# Designing a minibinder against cell division protein BolA

Target sequence, BolA: MTSEEIEQLVQDSLDLAEVRVSLEGGHASVIAVSERFADMSRVKKQQLVYGPLKPMITSGELHAVSIKTYTPVEWQRQKKLGMLS

Starting binder sequence: SKILEIILDKIEKEFDKIQKEIISALAKLKKKGDKKKIAKEYTKAYEILKKKILDLIKYYKKSNDPYKKDIIEMLEFLLERIELILEQLKKLQ

This is the structural model for those sequences.
């Protein structure tokens, strides 16, 4: 399974503004972007994104998942600060 | 609250760090190609992480920390994620 396939799975399931997945040796690092996150607890945001990933855990395709959630404003800030060098 | 977000961010970062360490350490074993041995080593590593999370849940249940309810909720979610991984690893052994 490719990172792009995981991105599409999460996007189709949740209809987020943006999904980015990095896949390394059975570890998926997921970035999810949505205005929905503005009023959600941290645990609820994590649970929302984790739900679509569960089948890949039960199939054994994934052995670890890391999830980061952002509103669009937070994501733009993260990208701009990440461009500092 | 800002204090709660700092606490939960730290818990999440430590969990992610440990997961990355587990994957990195076991990547070397994958070069040897023994799937059952790899599954056993993943199981051992996640059982250690599970015990750490259970100990933290016990600690916060007894504490008077004003954020304990939210902290325990996060830890229980992380525990559920570990349990799902461990269930799959049992099928490989």
């Amino acid at each position: 399974m490719t990172s792009e396939e995981i991105e599409q799975l999460v996007q189709d399931s949740l209809d987020l503004a943006e999904v980015r997945v990095s896949l390394e040796g059975g570890h998926a690092s997921v970035i999810a972007v949505s205005e929905r996150f503005a009023d959600m607890s941290r645990v609820k945001k994590q649970q929302l994104v984790y739900g679509p990933l569960k089948p890949m855990i039960t199939s054994g395709e994934l052995h670890a998942v890391s999830i980061k959630t952002y509103t669009p404003v937070e994501w733009q800030r993260q990208k701009k600060l990440g461009m500092l060098s | 609250s800002k204090i709660l977000e700092i606490i939960l961010d730290k818990i999440e970062k430590e969990f992610d760090k440990i997961q990355k360490e587990i994957i990195s350490a076991l990547a070397k074993l994958k070069k040897k190609g023994d799937k059952k041995k790899i599954a056993k080593e993943y199981t051992k590593a996640y059982e250690i992480l599970k015990k750490k999370i259970l100990d933290l849940i016990k600690y916060y249940k007894k504490s008077n920390d004003p954020y304990k309810k939210d902290i325990i909720e996060m830890l229980e979610f992380l525990l559920e994620r570990i349990e799902l991984i461990l269930e799959q690893l049992k099928k490989l052994q």

All structures here are computer models, and every binding outcome is a prediction drawn from them, not a measurement.

## Round 1: Y42R

The binder's Tyr42, on helix 2, rests against BolA's loop residue His63. What does Y42R do?

It is expected to enhance affinity greatly, and the variant becomes the parent sequence, the basis for further changes. Arginine still lies against His63 and adds a hydrogen bond to its backbone. A long, flexible side chain with a polar tip probably suits this loop better than a rigid ring.

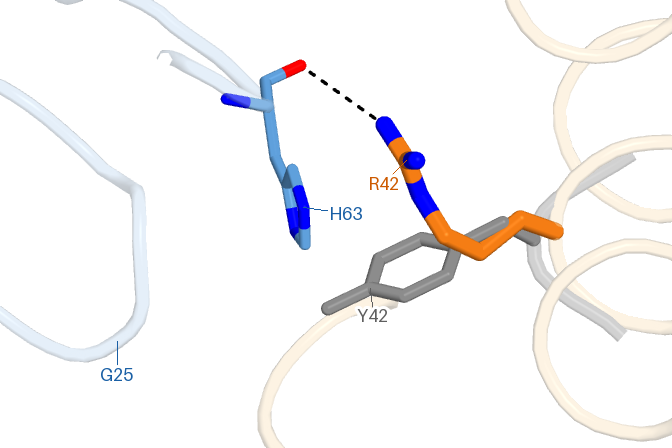
Y42R near BolA's Gly25 and His63, with the old side chain gray, the new one orange and target residues blue. Throughout, dashed lines are the polar contacts of just the one model drawn; some don't hold up in repeat predictions, and the text doesn't count them.

## Round 2: D9Q, F77V, L84Q

The binder's Asp9, on helix 1, forms a salt bridge with BolA's Arg42. On helix 3, Phe77 covers the target's Gln46, Gln47 and Tyr50, while Leu84 meets Lys54, Ile57 and Thr58. How do D9Q, F77V and L84Q fare together?

They are predicted to destabilize the complex and are dropped. Gln9 loses the salt bridge, and Val77 reaches only Gln47. Gln84 hydrogen-bonds to Tyr50 but leaves Ile57 and Thr58. Lost charge pairing and thinner packing may both contribute.

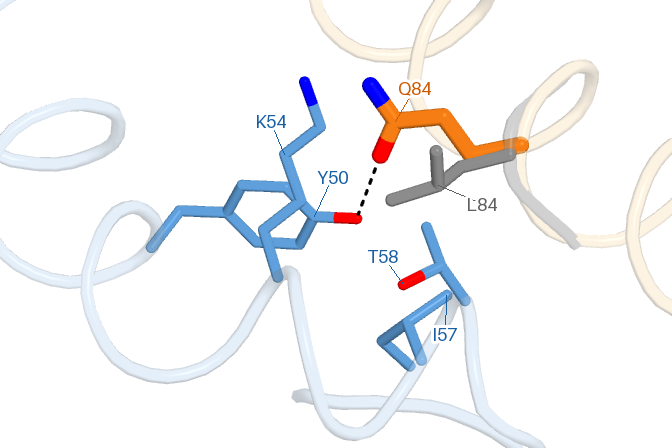
L84Q with BolA's Tyr50, Lys54, Ile57 and Thr58.

## Round 3: I85L

Ile85, on the binder's helix 3, only grazes BolA's Ile57 and His63. What follows from I85L?

The change is expected to reduce affinity, so the parent sequence stands. Leucine actually sits more closely against both target residues, and the contacts do not explain the loss.

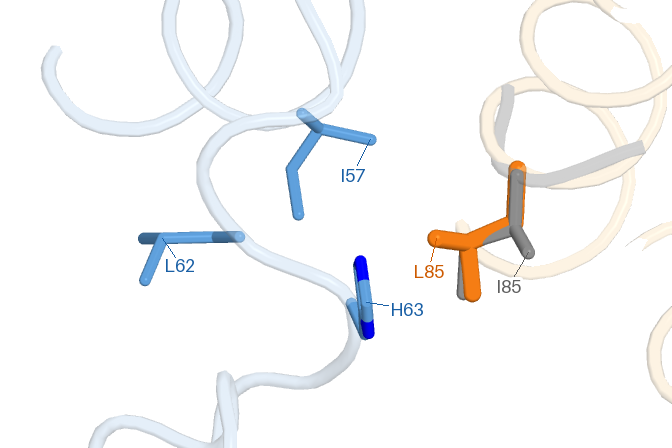
I85L with BolA's Ile57, Leu62 and His63.

## Round 4: E5V, F77V, I85L

The binder's Glu5, on helix 1, pairs with BolA's Arg42. Phe77 spans the target's Gln46, Gln47 and Tyr50, and Ile85 brushes Ile57 and His63. What comes of combining E5V, F77V and I85L?

A large drop in affinity is expected, and none is kept. Val5 cannot form a salt bridge, Val77 touches only Gln47, and Leu85 packs as before. The weakened contacts probably add to the cost seen with I85L alone.

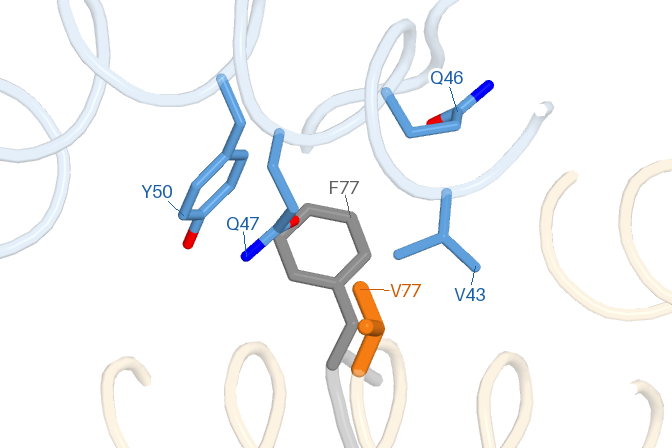
F77V with BolA's Val43, Gln46, Gln47 and Tyr50.

## Round 5: E80I, L84M, Q88D

Along the binder's helix 3, Glu80 pairs with BolA's Lys54, Leu84 meets Lys54, Ile57 and Thr58, and Gln88 lies against Thr58 and Gly60. How does the complex respond to E80I, L84M and Q88D?

The set is predicted to destabilize it severely and is discarded. The model cannot place this binder reliably, so its new contacts are unknown. Isoleucine cannot pair with Lys54, but no single change can be blamed.

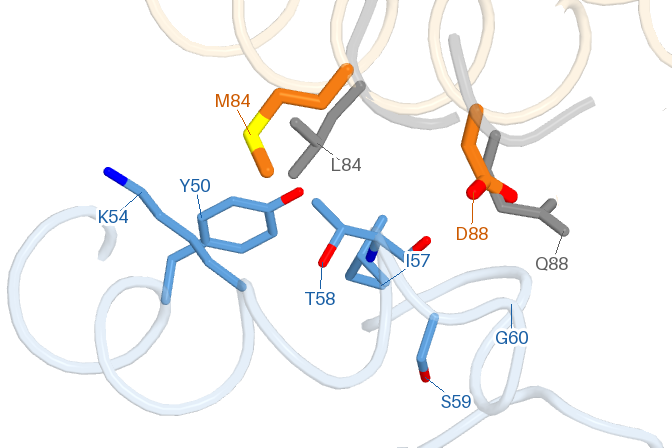
L84M and Q88D near BolA's Tyr50, Lys54, Ile57, Thr58 and Gly60.

## Round 6: R42V

The binder's Arg42 lies against BolA's His63 and hydrogen-bonds to its backbone. What is the effect of R42V?

Affinity is expected to fall sharply, and arginine stays. Valine makes no lasting contact with the target, probably because it is too short to reach the loop and has no polar tip.

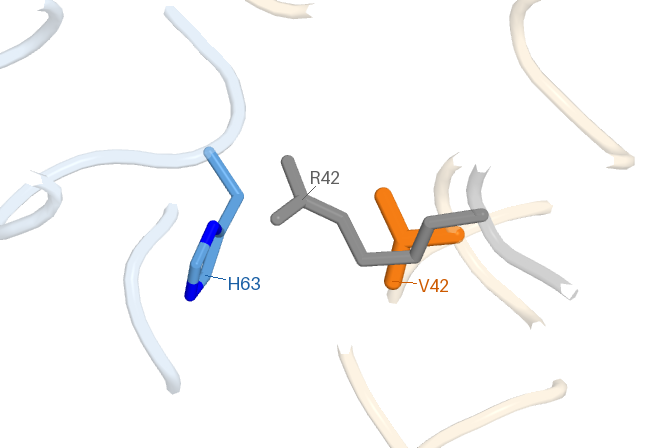
R42V with BolA's His63.

## Round 7: I23T, L78K, R81M

Ile23, on the binder's helix 1, touches BolA's strand residue His27. On helix 3, Leu78 has no regular partner, while Arg81 lies on the target's Tyr50 and hydrogen-bonds to the Val65 backbone. What do I23T, L78K and R81M bring?

Together they are predicted to stabilize the complex, and all three enter the parent sequence. Thr23 touches Gly25 as well as His27, and Lys78 hydrogen-bonds to BolA's Gln46. Met81 keeps Tyr50 but gives up the backbone bond. The binder's Arg42 now bonds to the His63 side chain instead of its backbone. The new polar contact at Gln46 may help, though the credit belongs to the set.

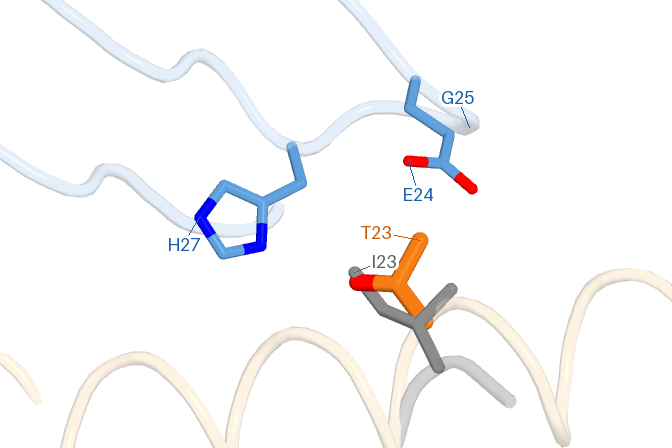
I23T with BolA's Glu24, Gly25 and His27.

## Round 8: L8E, A27Q, E73A

On the binder's helix 1, Leu8 rests on BolA's Arg42 and Ala27 has no consistent contact. Glu73, on helix 3, touches the target's Val43. Where do L8E, A27Q and E73A lead?

Affinity is expected to stay about the same, and the parent sequence is retained. Gln27 reaches BolA's Gly25, while Ala73 only skims Val43. Glu8 gains a salt bridge to the target's Arg42 as the binder's Glu12 loses its own, so gains and losses may cancel.

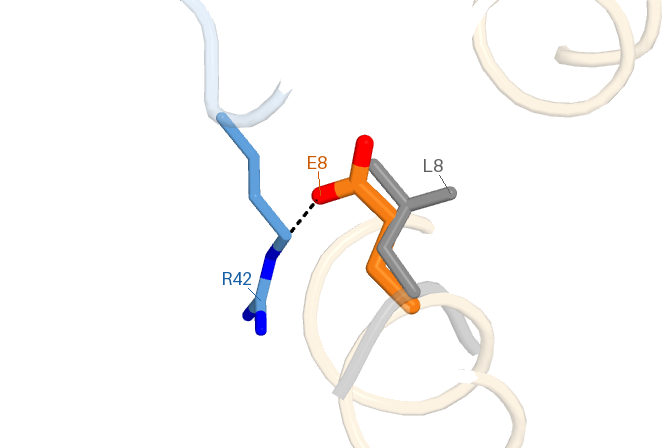
L8E with BolA's Arg42.

## Round 9: A27Q

The binder's Ala27 makes no steady contact with BolA. What does A27Q do alone?

The predicted stability of the complex hardly moves, so alanine remains. Glutamine again reaches the target's Gly25, but touching this loop glycine seems to add little.

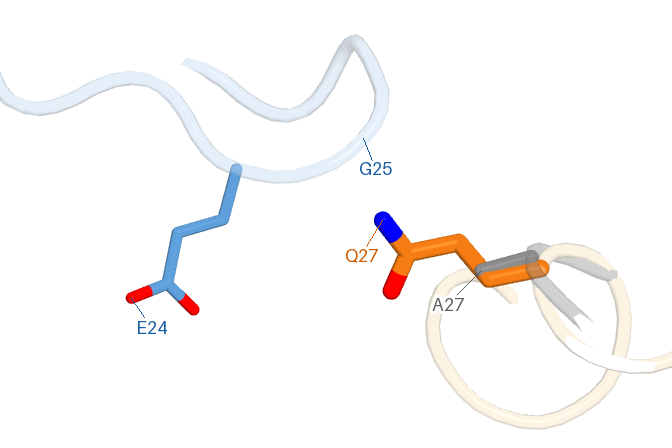
A27Q with BolA's Glu24 and Gly25.

## Round 10: L8E

The binder's Leu8 lies against BolA's Arg42. How does L8E fare by itself?

It is expected to leave affinity essentially unchanged and is not adopted. Once more Glu8 takes over the salt bridge from the binder's Glu12. With Glu5 and Asp9 also attending the same target arginine, another acid apparently just competes for it.

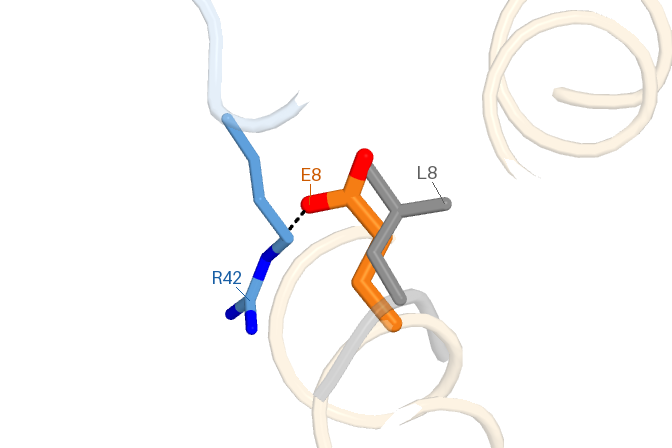
L8E beside BolA's Arg42.

## Round 11: Y46W

Tyr46, on the binder's helix 2, sits at the edge of contact with BolA's His63 and Ala64. What happens with Y46W?

No clear shift in affinity is predicted, and tyrosine is kept. The larger ring settles on Ala64. Elsewhere, the binder's Lys20 pairs with the target's Glu24, and Thr23 hydrogen-bonds to His27 but leaves Gly25. These rearrangements appear to bring no net benefit.

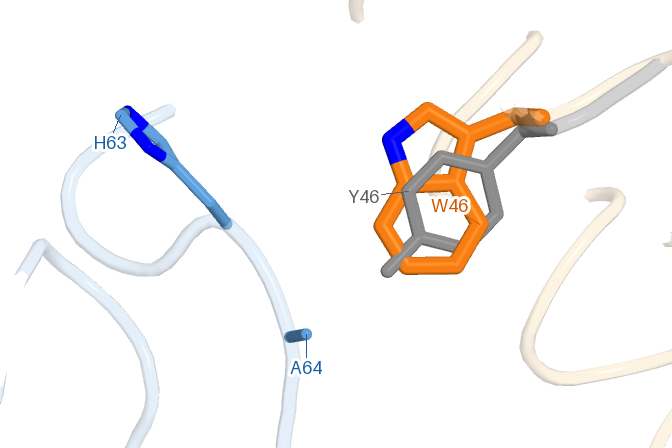
Y46W with BolA's His63 and Ala64.

## Round 12: Q19H

Gln19, on the binder's helix 1, hydrogen-bonds to the backbone of BolA's strand residue Val65. What is the result of Q19H?

The change is predicted to destabilize the complex strongly and is rejected. Histidine rests on the target's His27 and makes no bond to Val65, while the binder's Asp16 packs less well on Ser66. Glutamine's flexible amide probably meets the strand's backbone in a way the ring cannot.

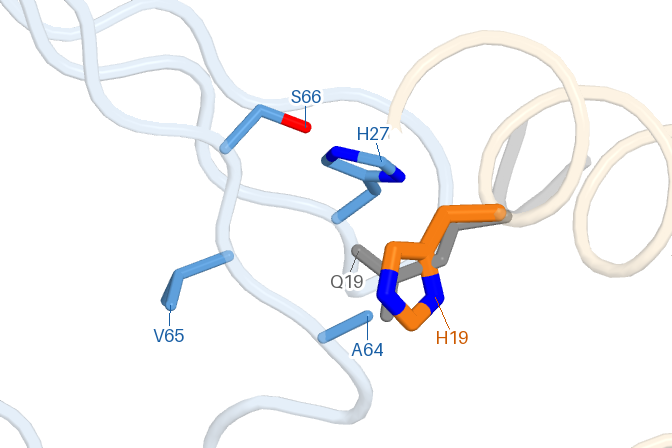
Q19H with BolA's His27, Ala64, Val65 and Ser66.

## Round 13: K20L, S24R, M74L

On the binder's helix 1, Lys20 touches BolA's His27 and Ser24 has no stable partner. Met74, on helix 3, lies on the target's Arg42 and Val43. What do K20L, S24R and M74L do together?

Expected affinity remains level, and the parent sequence carries on. Leu20 only brushes the target, Arg24 forms a salt bridge with BolA's Glu24, and Leu74 preserves methionine's contacts. The new charge pair may be worth little, or may offset the looser contact at position 20.

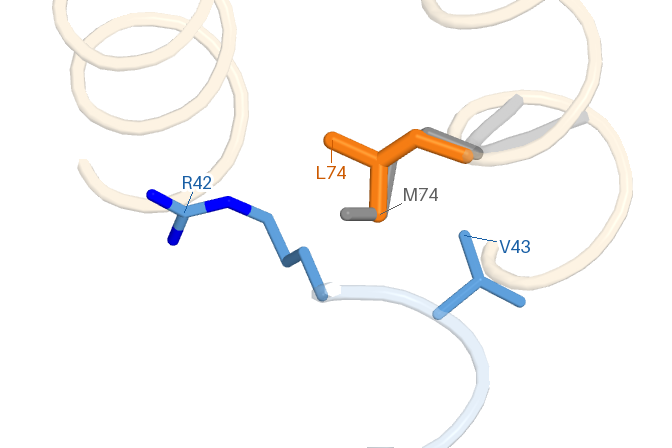
M74L with BolA's Arg42 and Val43.

## Round 14: I85V

The binder's Ile85 lightly touches BolA's Ile57, His63 and Ala64. How does I85V compare?

The complex is predicted to be about as stable as before, so isoleucine stays. Valine still grazes Ile57 and His63. Given round 3, this position may prefer a side chain branched near the backbone, as in isoleucine and valine, over closer packing.

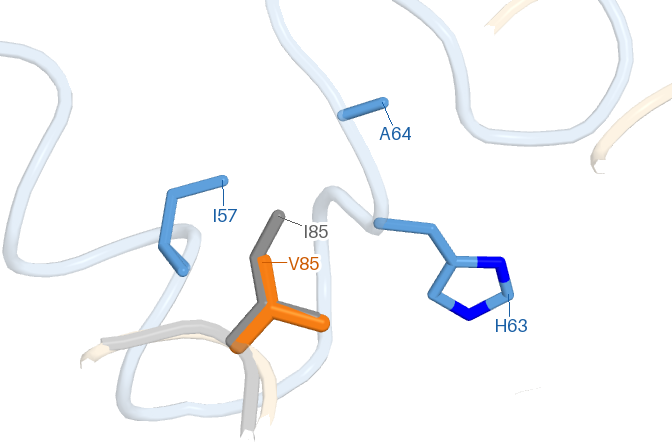
I85V with BolA's Ile57, His63 and Ala64.

## Round 15: E5D, E12Y, Q19F

The binder's Glu5 and Glu12 both pair with BolA's Arg42, Glu12 also touches Gln46, and Gln19 bonds to the Val65 backbone. What follows from E5D, E12Y and Q19F?

They are expected to reduce affinity substantially and are set aside. The shorter Asp5 loses contact. Tyr12 keeps Gln46 and hydrogen-bonds to the backbone of the target's Ile67, but leaves Arg42. Phe19 cannot bond to Val65, and the binder's Lys78 loses its bond to Gln46. The new bond probably cannot repay so many polar losses.

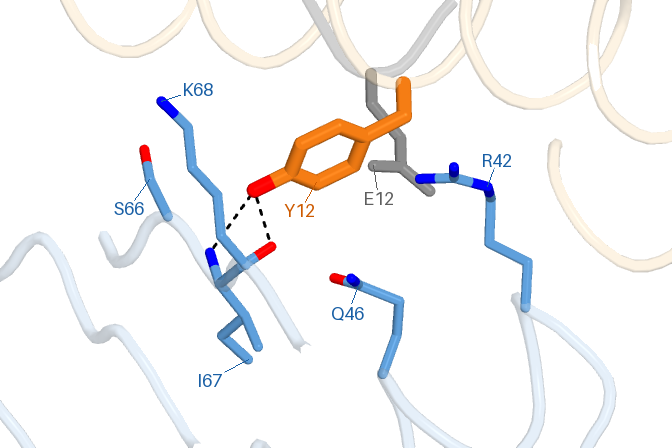
E12Y with BolA's Arg42, Gln46, Ser66, Ile67 and Lys68.

## Round 16: E12R, F77E, L84G

The binder's Glu12 pairs with BolA's Arg42, while Phe77 and Leu84 cover the target's helical surface from Gln46 to Thr58. What do E12R, F77E and L84G produce?

Severe destabilization of the complex is predicted, and the parent sequence holds. The binder adopts a different pose, in which none of the new residues keeps contact. Placing a positive charge near the target's arginine while removing two hydrophobic side chains likely undoes the original fit.

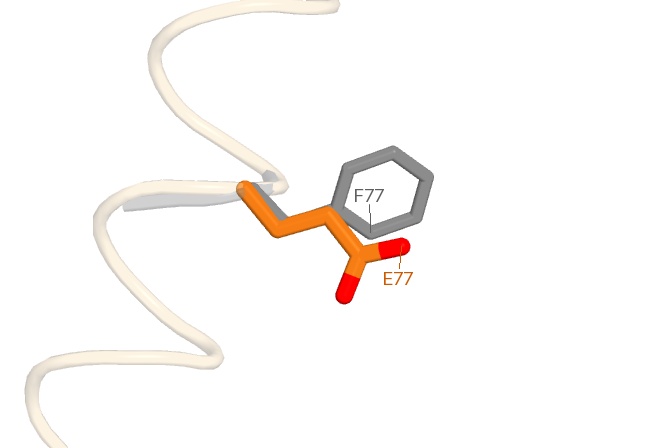
F77E, with the parent binder overlaid on the variant's pose and no target residue near enough to draw.

## Round 17: K78E

The binder's Lys78 donates a hydrogen bond to BolA's Gln46. What does K78E do?

It is expected to reduce affinity, so lysine remains. Glutamate finds no lasting partner, and the binder's Gln19 also loses its bond to the target's Val65. Neither glutamate nor the original leucine engages Gln46, which suggests that a long hydrogen-bond donor suits this position.

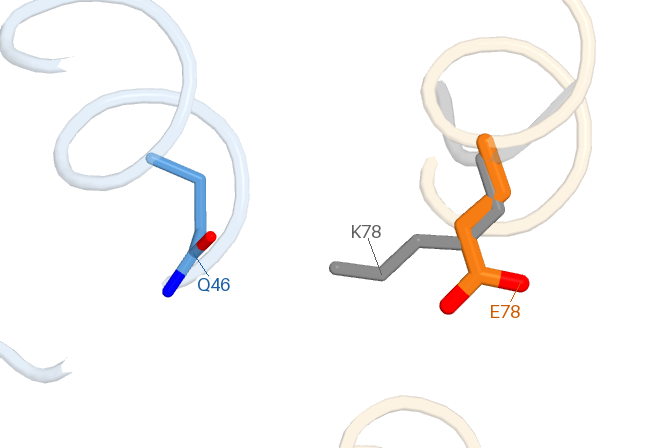
K78E with BolA's Gln46.

## Round 18: R42E, F77M, L84E

The binder's Arg42 bonds to BolA's His63. Phe77 covers the target's Gln46, Gln47 and Tyr50, and Leu84 meets Lys54, Ile57 and Thr58. How do R42E, F77M and L84E fare?

The trio is predicted to destabilize the complex greatly and is not kept. Glu42 and Met77 retain their predecessors' partners. Glu84 bonds to Tyr50 and pairs with Lys54 but leaves Ile57 and Thr58, and the binder's Gln19 loses its Val65 bond. Those losses may matter, although the contacts only partly explain so large a drop.

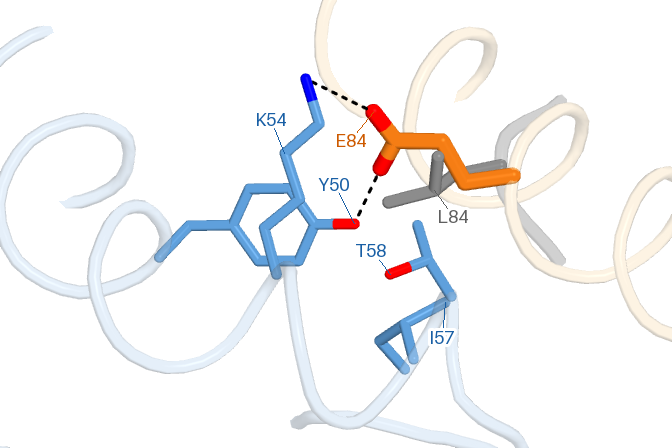
L84E with BolA's Tyr50, Lys54, Ile57 and Thr58.

## Round 19: L8Y, Q19V, L84Q

The binder's Leu8 rests on BolA's Arg42, Gln19 bonds to the Val65 backbone, and Leu84 meets Lys54, Ile57 and Thr58. What comes of L8Y, Q19V and L84Q?

Lower affinity is expected, and the changes are dropped. Tyr8 keeps its predecessor's contact, while Val19 touches the target's His27 and loses the backbone bond. Gln84 again trades Ile57 and Thr58 for a bond to Tyr50. Either exchange could account for the loss.

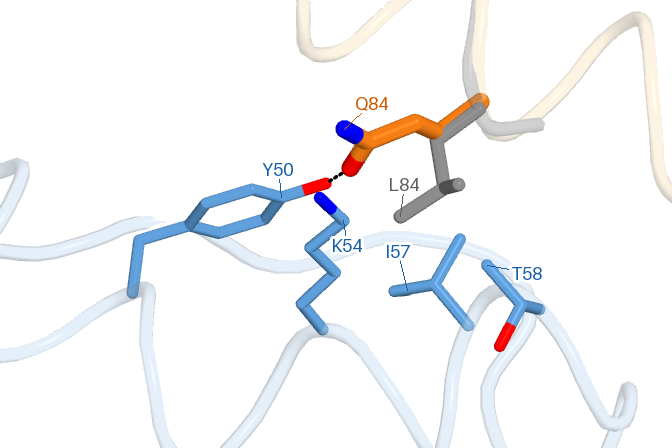
L84Q beside BolA's Tyr50, Lys54, Ile57 and Thr58.

## What BolA wants from a binder

The best design comes from round 7 and carries I23T, Y42R, L78K and R81M. Its interface is modelled with confidence, and it is expected to enhance affinity greatly over the start.

Final binder sequence: SKILEIILDKIEKEFDKIQKEITSALAKLKKKGDKKKIAKERTKAYEILKKKILDLIKYYKKSNDPYKKDIIEMLEFKLEMIELILEQLKKLQ

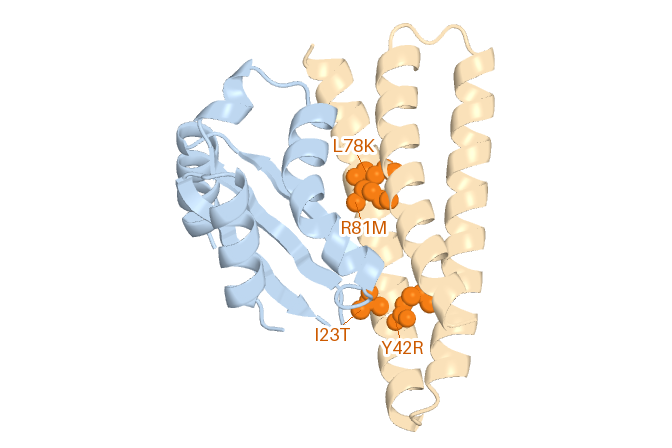
The final complex, with BolA pale blue, the binder pale orange and side chains that differ from the start as orange spheres.

The predictions favor long polar side chains at three binder positions: Arg42 for BolA's His63, Gln19 for the Val65 backbone, and Lys78 for Gln46. Single changes support each. They also favor the binder's acidic Glu5, Asp9 and Glu12 around the target's Arg42, and hydrophobic Phe77 and Leu84 on the surface from Gln46 to Thr58, although these were only changed in combinations. The binder's Met81 on Tyr50, Glu80 on Lys54 and Asp16 on Ser66 add to the modelled interface.

The predictions argue against a short hydrophobic residue at binder position 42, replacing Gln19, an acid at 78 or leucine at 85. Sets that shrink Phe77, make position 84 polar or strip acids from around BolA's Arg42 also fare poorly. Extra contacts from binder positions 8, 24, 27 and 46 bring no predicted gain, so a new contact alone is not enough reason to keep a change.